# Minibinder mutations against a Chloroflexota HicB-like antitoxin

Target, a HicB-like antitoxin domain-containing protein from Chloroflexota: MADCGAGACEAVMTVEDYLKLSYHLVITSDDEGYGVAISELPGCFTHAEKWEEIPEMVREAMGLWIQVMMQVGKTIPEPAPDRIEHPI

Starting minibinder, 91 residues: QKFFSSKTARRFMKRFMEALQDILENGEDEEKREAAELFLQALKKFLYRKGIIKEEDMEKMSVEEVMKILPKKLSPATNMTVINIFRQVMQ

Predicted structure:
């Protein structure tokens, strides 16, 4: 169970808890593969030479970003809601 | 195109190493020094979780030793992520 220090806190999320959430990716092809940014995590981006490597590279970059930001006491953004561009 | 090339990563890694070491050794802003120390410890935890270093290394490795293994053990893309996060933490 998550530890809540000041009594006003909600449950504490772990890095693994955040990694399960549905963050959005922006993938851009380039000459050497794919650049990938995580939309909700500013400055969190990576690159993969092969399409198949993207999930691992993203998980690694996100895990690092979240772990560092939690350690230094910054708030971790949660994913934005999905948008419905063409409602029927 | 060469955003994640080995050459690009090496240039930024050198500047990153110099900045981090300078803040830890000479920084006059205590909040930035504390943030840099927390950043280094988080980076060590990441390396331990990846199996790159052992638990005893987390306690004993200097910032210089950690910085030497990053280009050897992490891809250029991951190293650029480390650097970008450092910049964000120090702002």
């Amino acid at each position: 169970m998550a530890d809540c220090g000041a009594g006003a806190c909600e449950a504490v999320m772990t890095v693994e808890d955040y990694l399960k959430l549905s963050y959005h990716l922006v993938i851009t092809s380039d000459d050497e593969g794919y650049g990938v940014a995580i939309s909700e995590l500013p400055g969190c981006f990576t690159h993969a030479e092969k399409w198949e490597e993207i999930p691992e590279m993203v998980r690694e970059a996100m895990g690092l970003w979240i772990q560092v930001m939690m350690q230094v006491g910054k708030t971790i953004p949660e994913p934005a809601p999905d948008r419905i561009e063409h409602p029927i | 195109q060469k955003f994640f090339s080995s050459k690009t990563a090496r240039r930024f890694m050198k500047r990153f190493m110099e900045a981090l070491q300078d803040i830890l050794e000479n920084g006059e802003d205590e909040e930035k020094r504390e943030a840099a120390e927390l950043f280094l410890q988080a980076l060590k935890k990441f390396l331990y979780r990846k199996g790159i270093i052992k638990e005893e290394d987390m306690e004993k490795m200097s910032v210089e030793e950690v910085m030497k293994i990053l280009p050897k053990k992490l891809s250029p893309a991951t190293n650029m992520t480390v650097i970008n996060i450092f910049r964000q933490v120090m702002q």

The site comprised a helical face of the target, from Glu60 to Val72, and a neighboring strand carrying Phe45, Thr46 and His47. The binder covered it with helices 2 and 5 and an N-terminal loop. All structures and binding effects here were model predictions, and experiments might show otherwise.

Each candidate carried one binder mutation and was compared with the reference, the best design so far.

## Helix 2 and the N-terminal loop

Phe46Ile was computed to be unfavorable. In the starting design, this helix 2 phenylalanine lay against target Glu60 and Leu64, whereas isoleucine reached only Leu64. The shorter, branched side chain probably covered less of the surface.

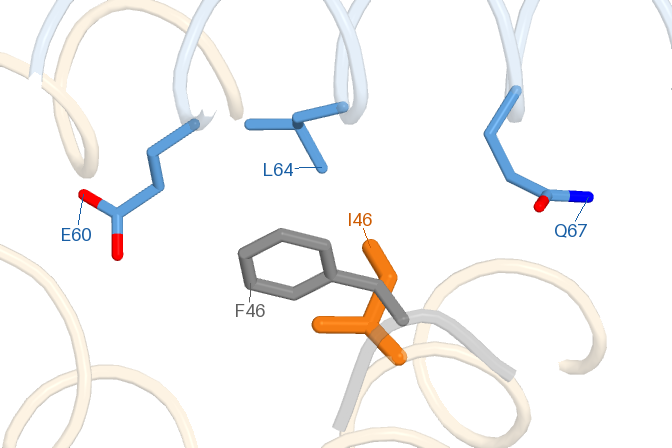
Phe46Ile near target Glu60, Leu64 and Gln67, with the old side chain gray, the new one orange and target residues blue. The close-ups each come from a single predicted structure, whose polar contacts are dashed; a bond that most other predictions lack is treated as absent in the text.

Phe46Leu also scored below the reference. Leucine only grazed target Leu64 and lost Glu60, suggesting that hydrophobicity alone could not replace the ring's reach.

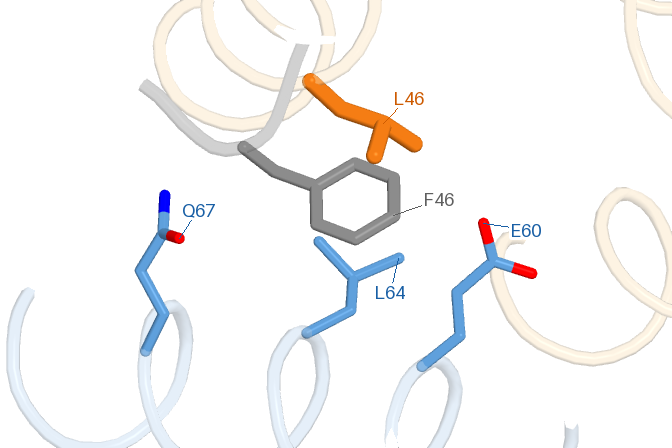
Phe46Leu with target Glu60, Leu64 and Gln67.

With Phe3Lys, predicted affinity hardly moved. Neither side chain at this loop position held a lasting contact with the target, which likely explained the tolerance for a charge. The mutation was not kept.

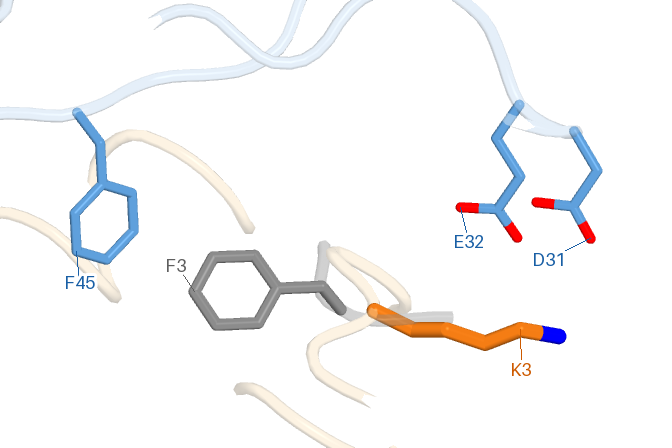
Phe3Lys with target Asp31, Glu32 and Phe45.

The Phe39Trp candidate was expected to be a weaker binder. Phenylalanine had rested on target Val68 from helix 2, but tryptophan merely brushed Val68 and Val72. The larger ring apparently sat less well on these small hydrophobic side chains.

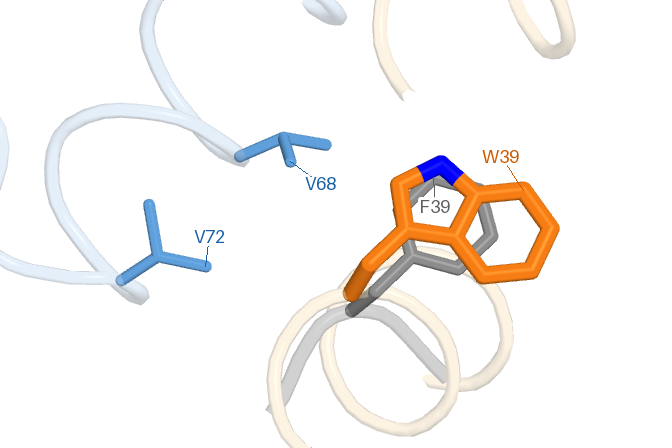
Phe39Trp beside target Val68 and Val72.

Ala42Lys sent predicted affinity sharply down. Lysine touched target Gln67, Val68 and Gln71 just as alanine had, but the hydrogen bonds from binder Lys45 to target Gln71 and binder Arg49 to target Gln67 disappeared. A long, charged side chain may have crowded these helix 2 neighbors.

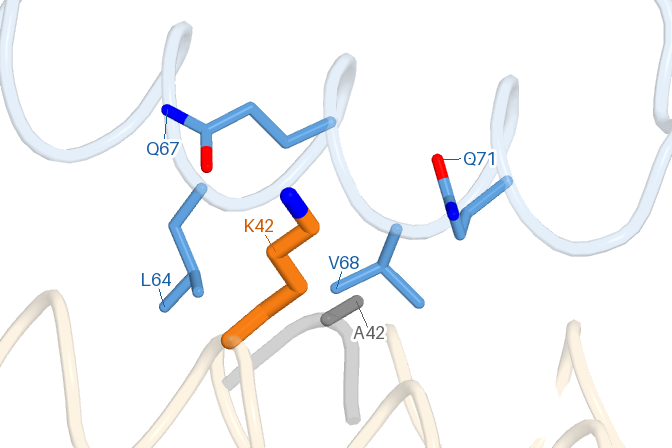
Ala42Lys among target Leu64, Gln67, Val68 and Gln71.

Phe46Gln scored far below the reference. Glutamine gave up target Leu64 and made only glancing contact with Glu60. Both aliphatic replacements had retained some contact with Leu64 and cost less, so nonpolar cover of that leucine seemed important.

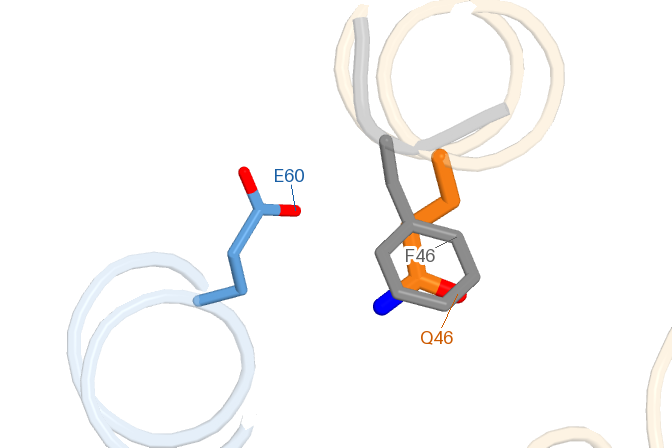
Phe46Gln and target Glu60, with the old binder laid onto the new pose.

Predicted affinity fell with Phe39Ile. Like tryptophan, isoleucine only skimmed target Val68 and Val72, despite a new hydrogen bond elsewhere from binder Asn84 to the backbone of target Gly43. Losses with both larger and smaller side chains pointed to a preference for phenylalanine's shape.

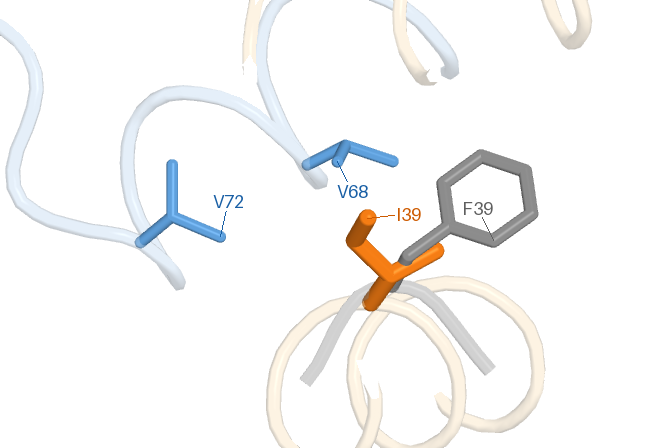
Phe39Ile beside target Val68 and Val72.

Phe39Glu was computed to be strongly unfavorable. Glutamate still lay against target Val68, so the loss probably came from chemistry: a carboxylate is costly to shield from water, and valine offers it no polar partner.

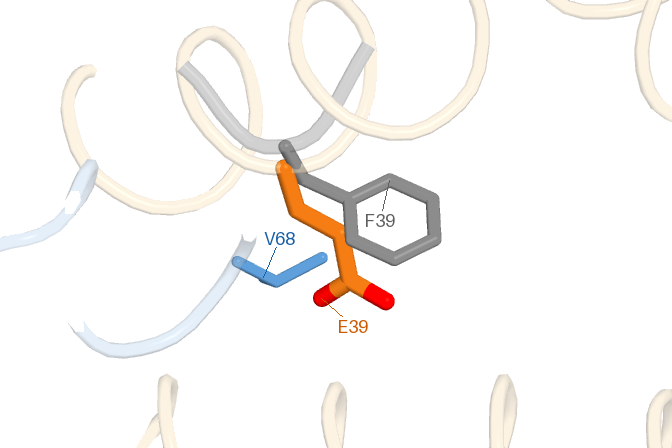
Phe39Glu next to target Val68.

Leu38Tyr scored level with the reference. Tyrosine took over leucine's packing against target Gln71 and Val72, while binder Asn84 gained a hydrogen bond and binder Arg49 lost one. The starting design remained the reference.

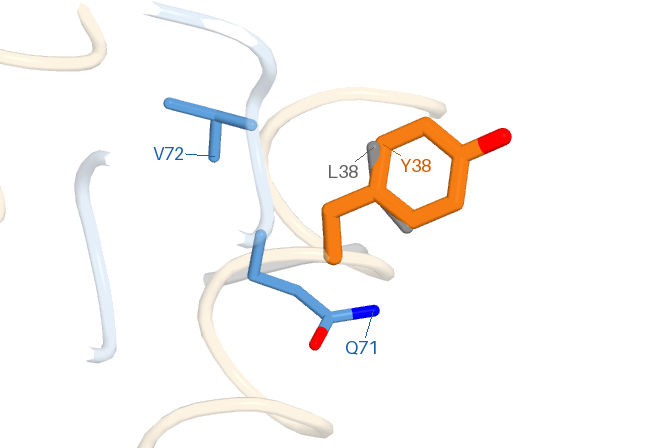
Leu38Tyr with target Gln71 and Val72.

## Around target Leu64, Gln71 and the strand

The Val82Phe candidate was expected to be a much weaker binder. Both side chains met target Leu64 from helix 5, but with phenylalanine, binder Thr78 lost its hydrogen bond and packing with target Glu60. The bulky ring may have displaced the preceding helical turn.

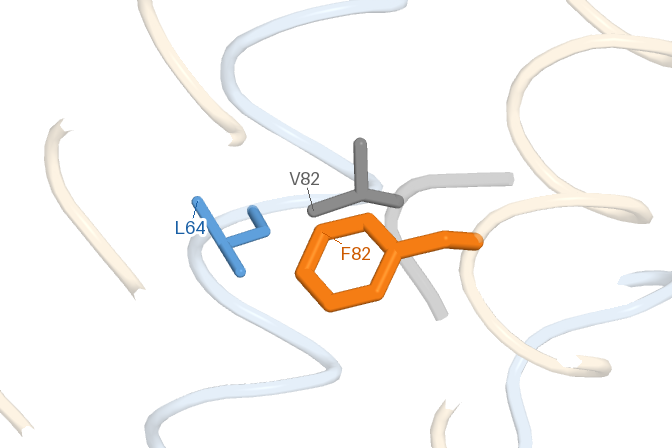
Val82Phe against target Leu64.

Predicted affinity rose with Ala42Thr, and this candidate became the reference. Threonine kept alanine's contacts with target Gln67, Val68 and Gln71. Binder Gln88 gained packing on target Pro42 and Gly43, while binder Leu38 and Lys45 lost interactions with target Gln71. This mixed exchange did not clearly explain the gain.

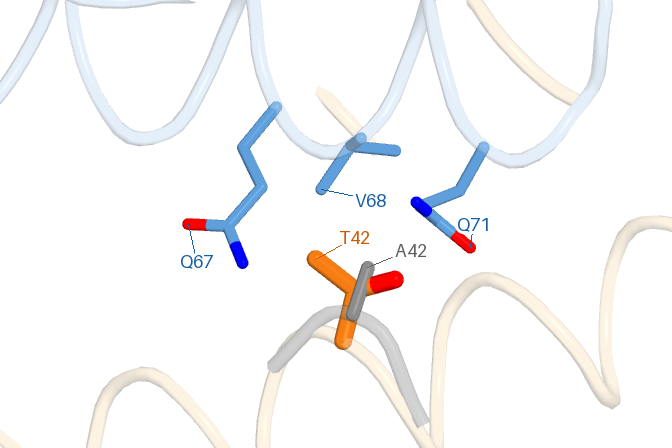
Ala42Thr with target Gln67, Val68 and Gln71.

Phe4Ser was computed to be roughly neutral and was not carried forward. The loop phenylalanine had lain across target Phe45, Thr46 and His47, while serine made no persistent contact. That packing apparently contributed little.

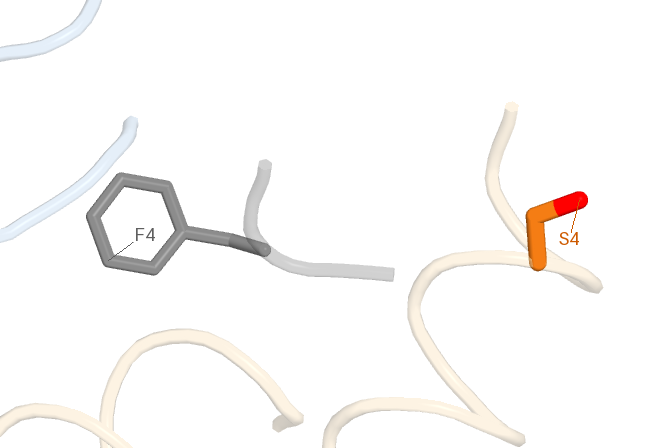
Phe4Ser, with the old binder laid onto the new pose and no target residue close enough to draw.

Leu38Phe scored far below the reference. Leucine had by then been touching only target Val72, and phenylalanine traded it for Gln71. Binder Thr42 lost target Gln71, and binder Thr78 lost its hydrogen bond to target Glu60. Since tyrosine had been tolerated alongside binder Ala42, ring size alone was no explanation; the lost Val72 contact or the neighboring threonine may have mattered.

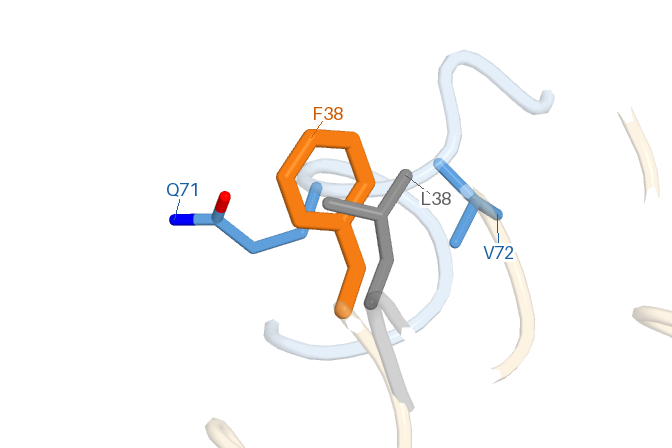
Leu38Phe with target Gln71 and Val72.

Thr42Gly was computed to be favorable and gave the next reference. Glycine made only faint contact with target Gln67, Val68 and Gln71, where threonine had packed. However, binder Gln41 now lay against target Gln71, and binder Lys45 recovered its hydrogen bond to that residue and packed on target Gln67. Glycine usually destabilizes helices, but here it may have made room for its neighbors. Threonine had outscored the smaller alanine, though, so there was no simple size trend.

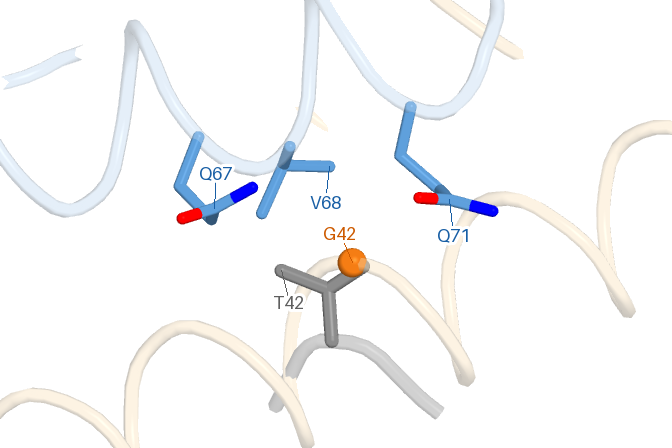
Thr42Gly with target Gln67, Val68 and Gln71.

## Helix 5 and the polar edge

Arg49Lys left predicted affinity about the same. In the Gly42 reference, this helix 2 arginine packed on target Val15 and formed a salt bridge with Glu16. Lysine instead hydrogen bonded to target Gln67, suggesting that a flexible, positive side chain had a choice of partners. Arginine was retained.

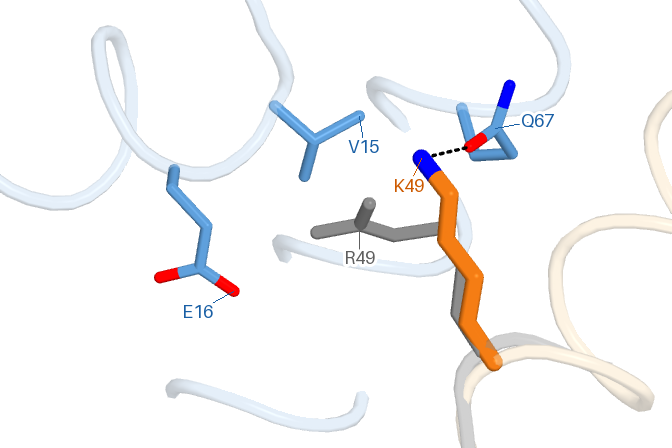
Arg49Lys near target Val15, Glu16 and Gln67.

The Ile85Leu candidate was expected to bind about as well as the reference. Both isomers reached from helix 5 into the hydrophobic patch of target Leu64, Trp65, Val68 and Met69, which seemed indifferent to their branching. Isoleucine stayed.

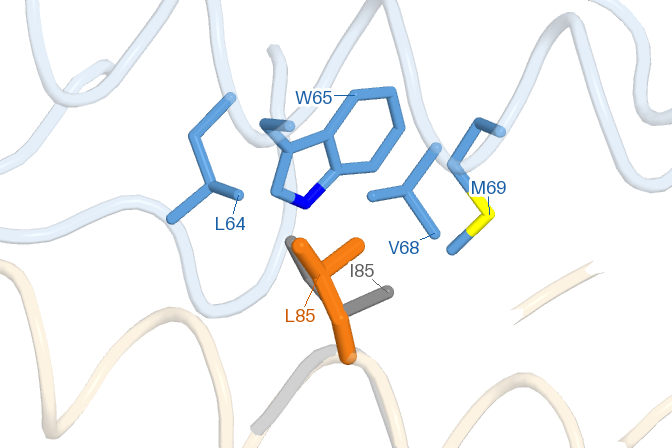
Ile85Leu against target Leu64, Trp65, Val68 and Met69.

With Thr81Trp, predicted affinity fell steeply. Threonine had packed on target Leu64 and hydrogen bonded to the backbone of target Phe45. Tryptophan spread over target Gly43, Cys44, Phe45, Ala61, Leu64 and Trp65, bonding to the Ala61 backbone instead. Meanwhile, binder Ala77 lost target Thr46 and His47, and binder Leu74 lost target Glu60. Despite its broader contact, the indole may have wedged the start of helix 5 away.

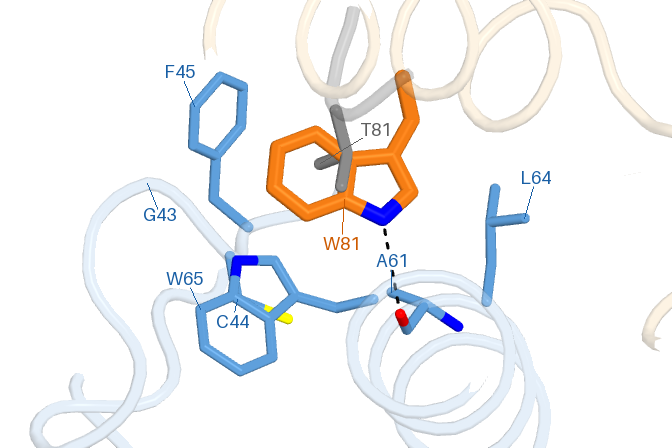
Thr81Trp among target Gly43, Cys44, Phe45, Ala61, Leu64 and Trp65.

Gln41Leu scored on a par with the reference and was not adopted. Leucine preserved this helix 2 position's packing on target Gln71 but could not make glutamine's hydrogen bond to it, so that bond seemed dispensable.

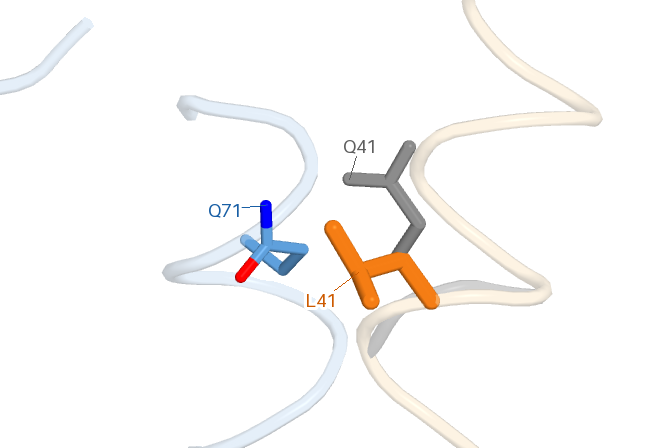
Gln41Leu next to target Gln71.

## The interface as a whole

The best design was the Thr42Gly candidate: QKFFSSKTARRFMKRFMEALQDILENGEDEEKREAAELFLQGLKKFLYRKGIIKEEDMEKMSVEEVMKILPKKLSPATNMTVINIFRQVMQ

It differed from the start only by Ala42Gly, reached by way of threonine. Its predicted affinity was far higher, and its interface was modelled with confidence.

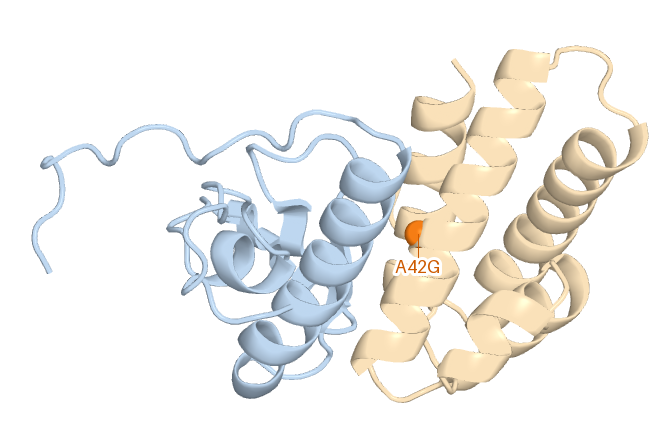
The final complex, with the target pale blue, the binder pale orange and the changed position marked by orange spheres.

The predictions favored nonpolar cover of target Leu64, Trp65, Val68, Met69 and Val72. Binder positions 39 and 46 did best with phenylalanine, position 82 with compact valine, and position 85 with isoleucine or leucine. Leucine was the dependable choice at position 38.

Facing target Gln67 and Gln71, binder position 42 scored best as glycine, with binder Lys45 bonding to target Gln71. Small hydroxyl side chains suited the strand: binder Thr81 bonded to the target Phe45 backbone, and binder Thr78 to target Thr46 and Glu60. Binder Lys50 paired with target Glu60, though it was never varied. Binder positions 3, 4, 41 and 49 tolerated the replacements tried.

The changes to avoid, by these predictions, were polar or charged replacements for binder Phe39 and Phe46, lysine at position 42, large rings at positions 81 and 82, and phenylalanine at position 38, at least alongside binder Thr42.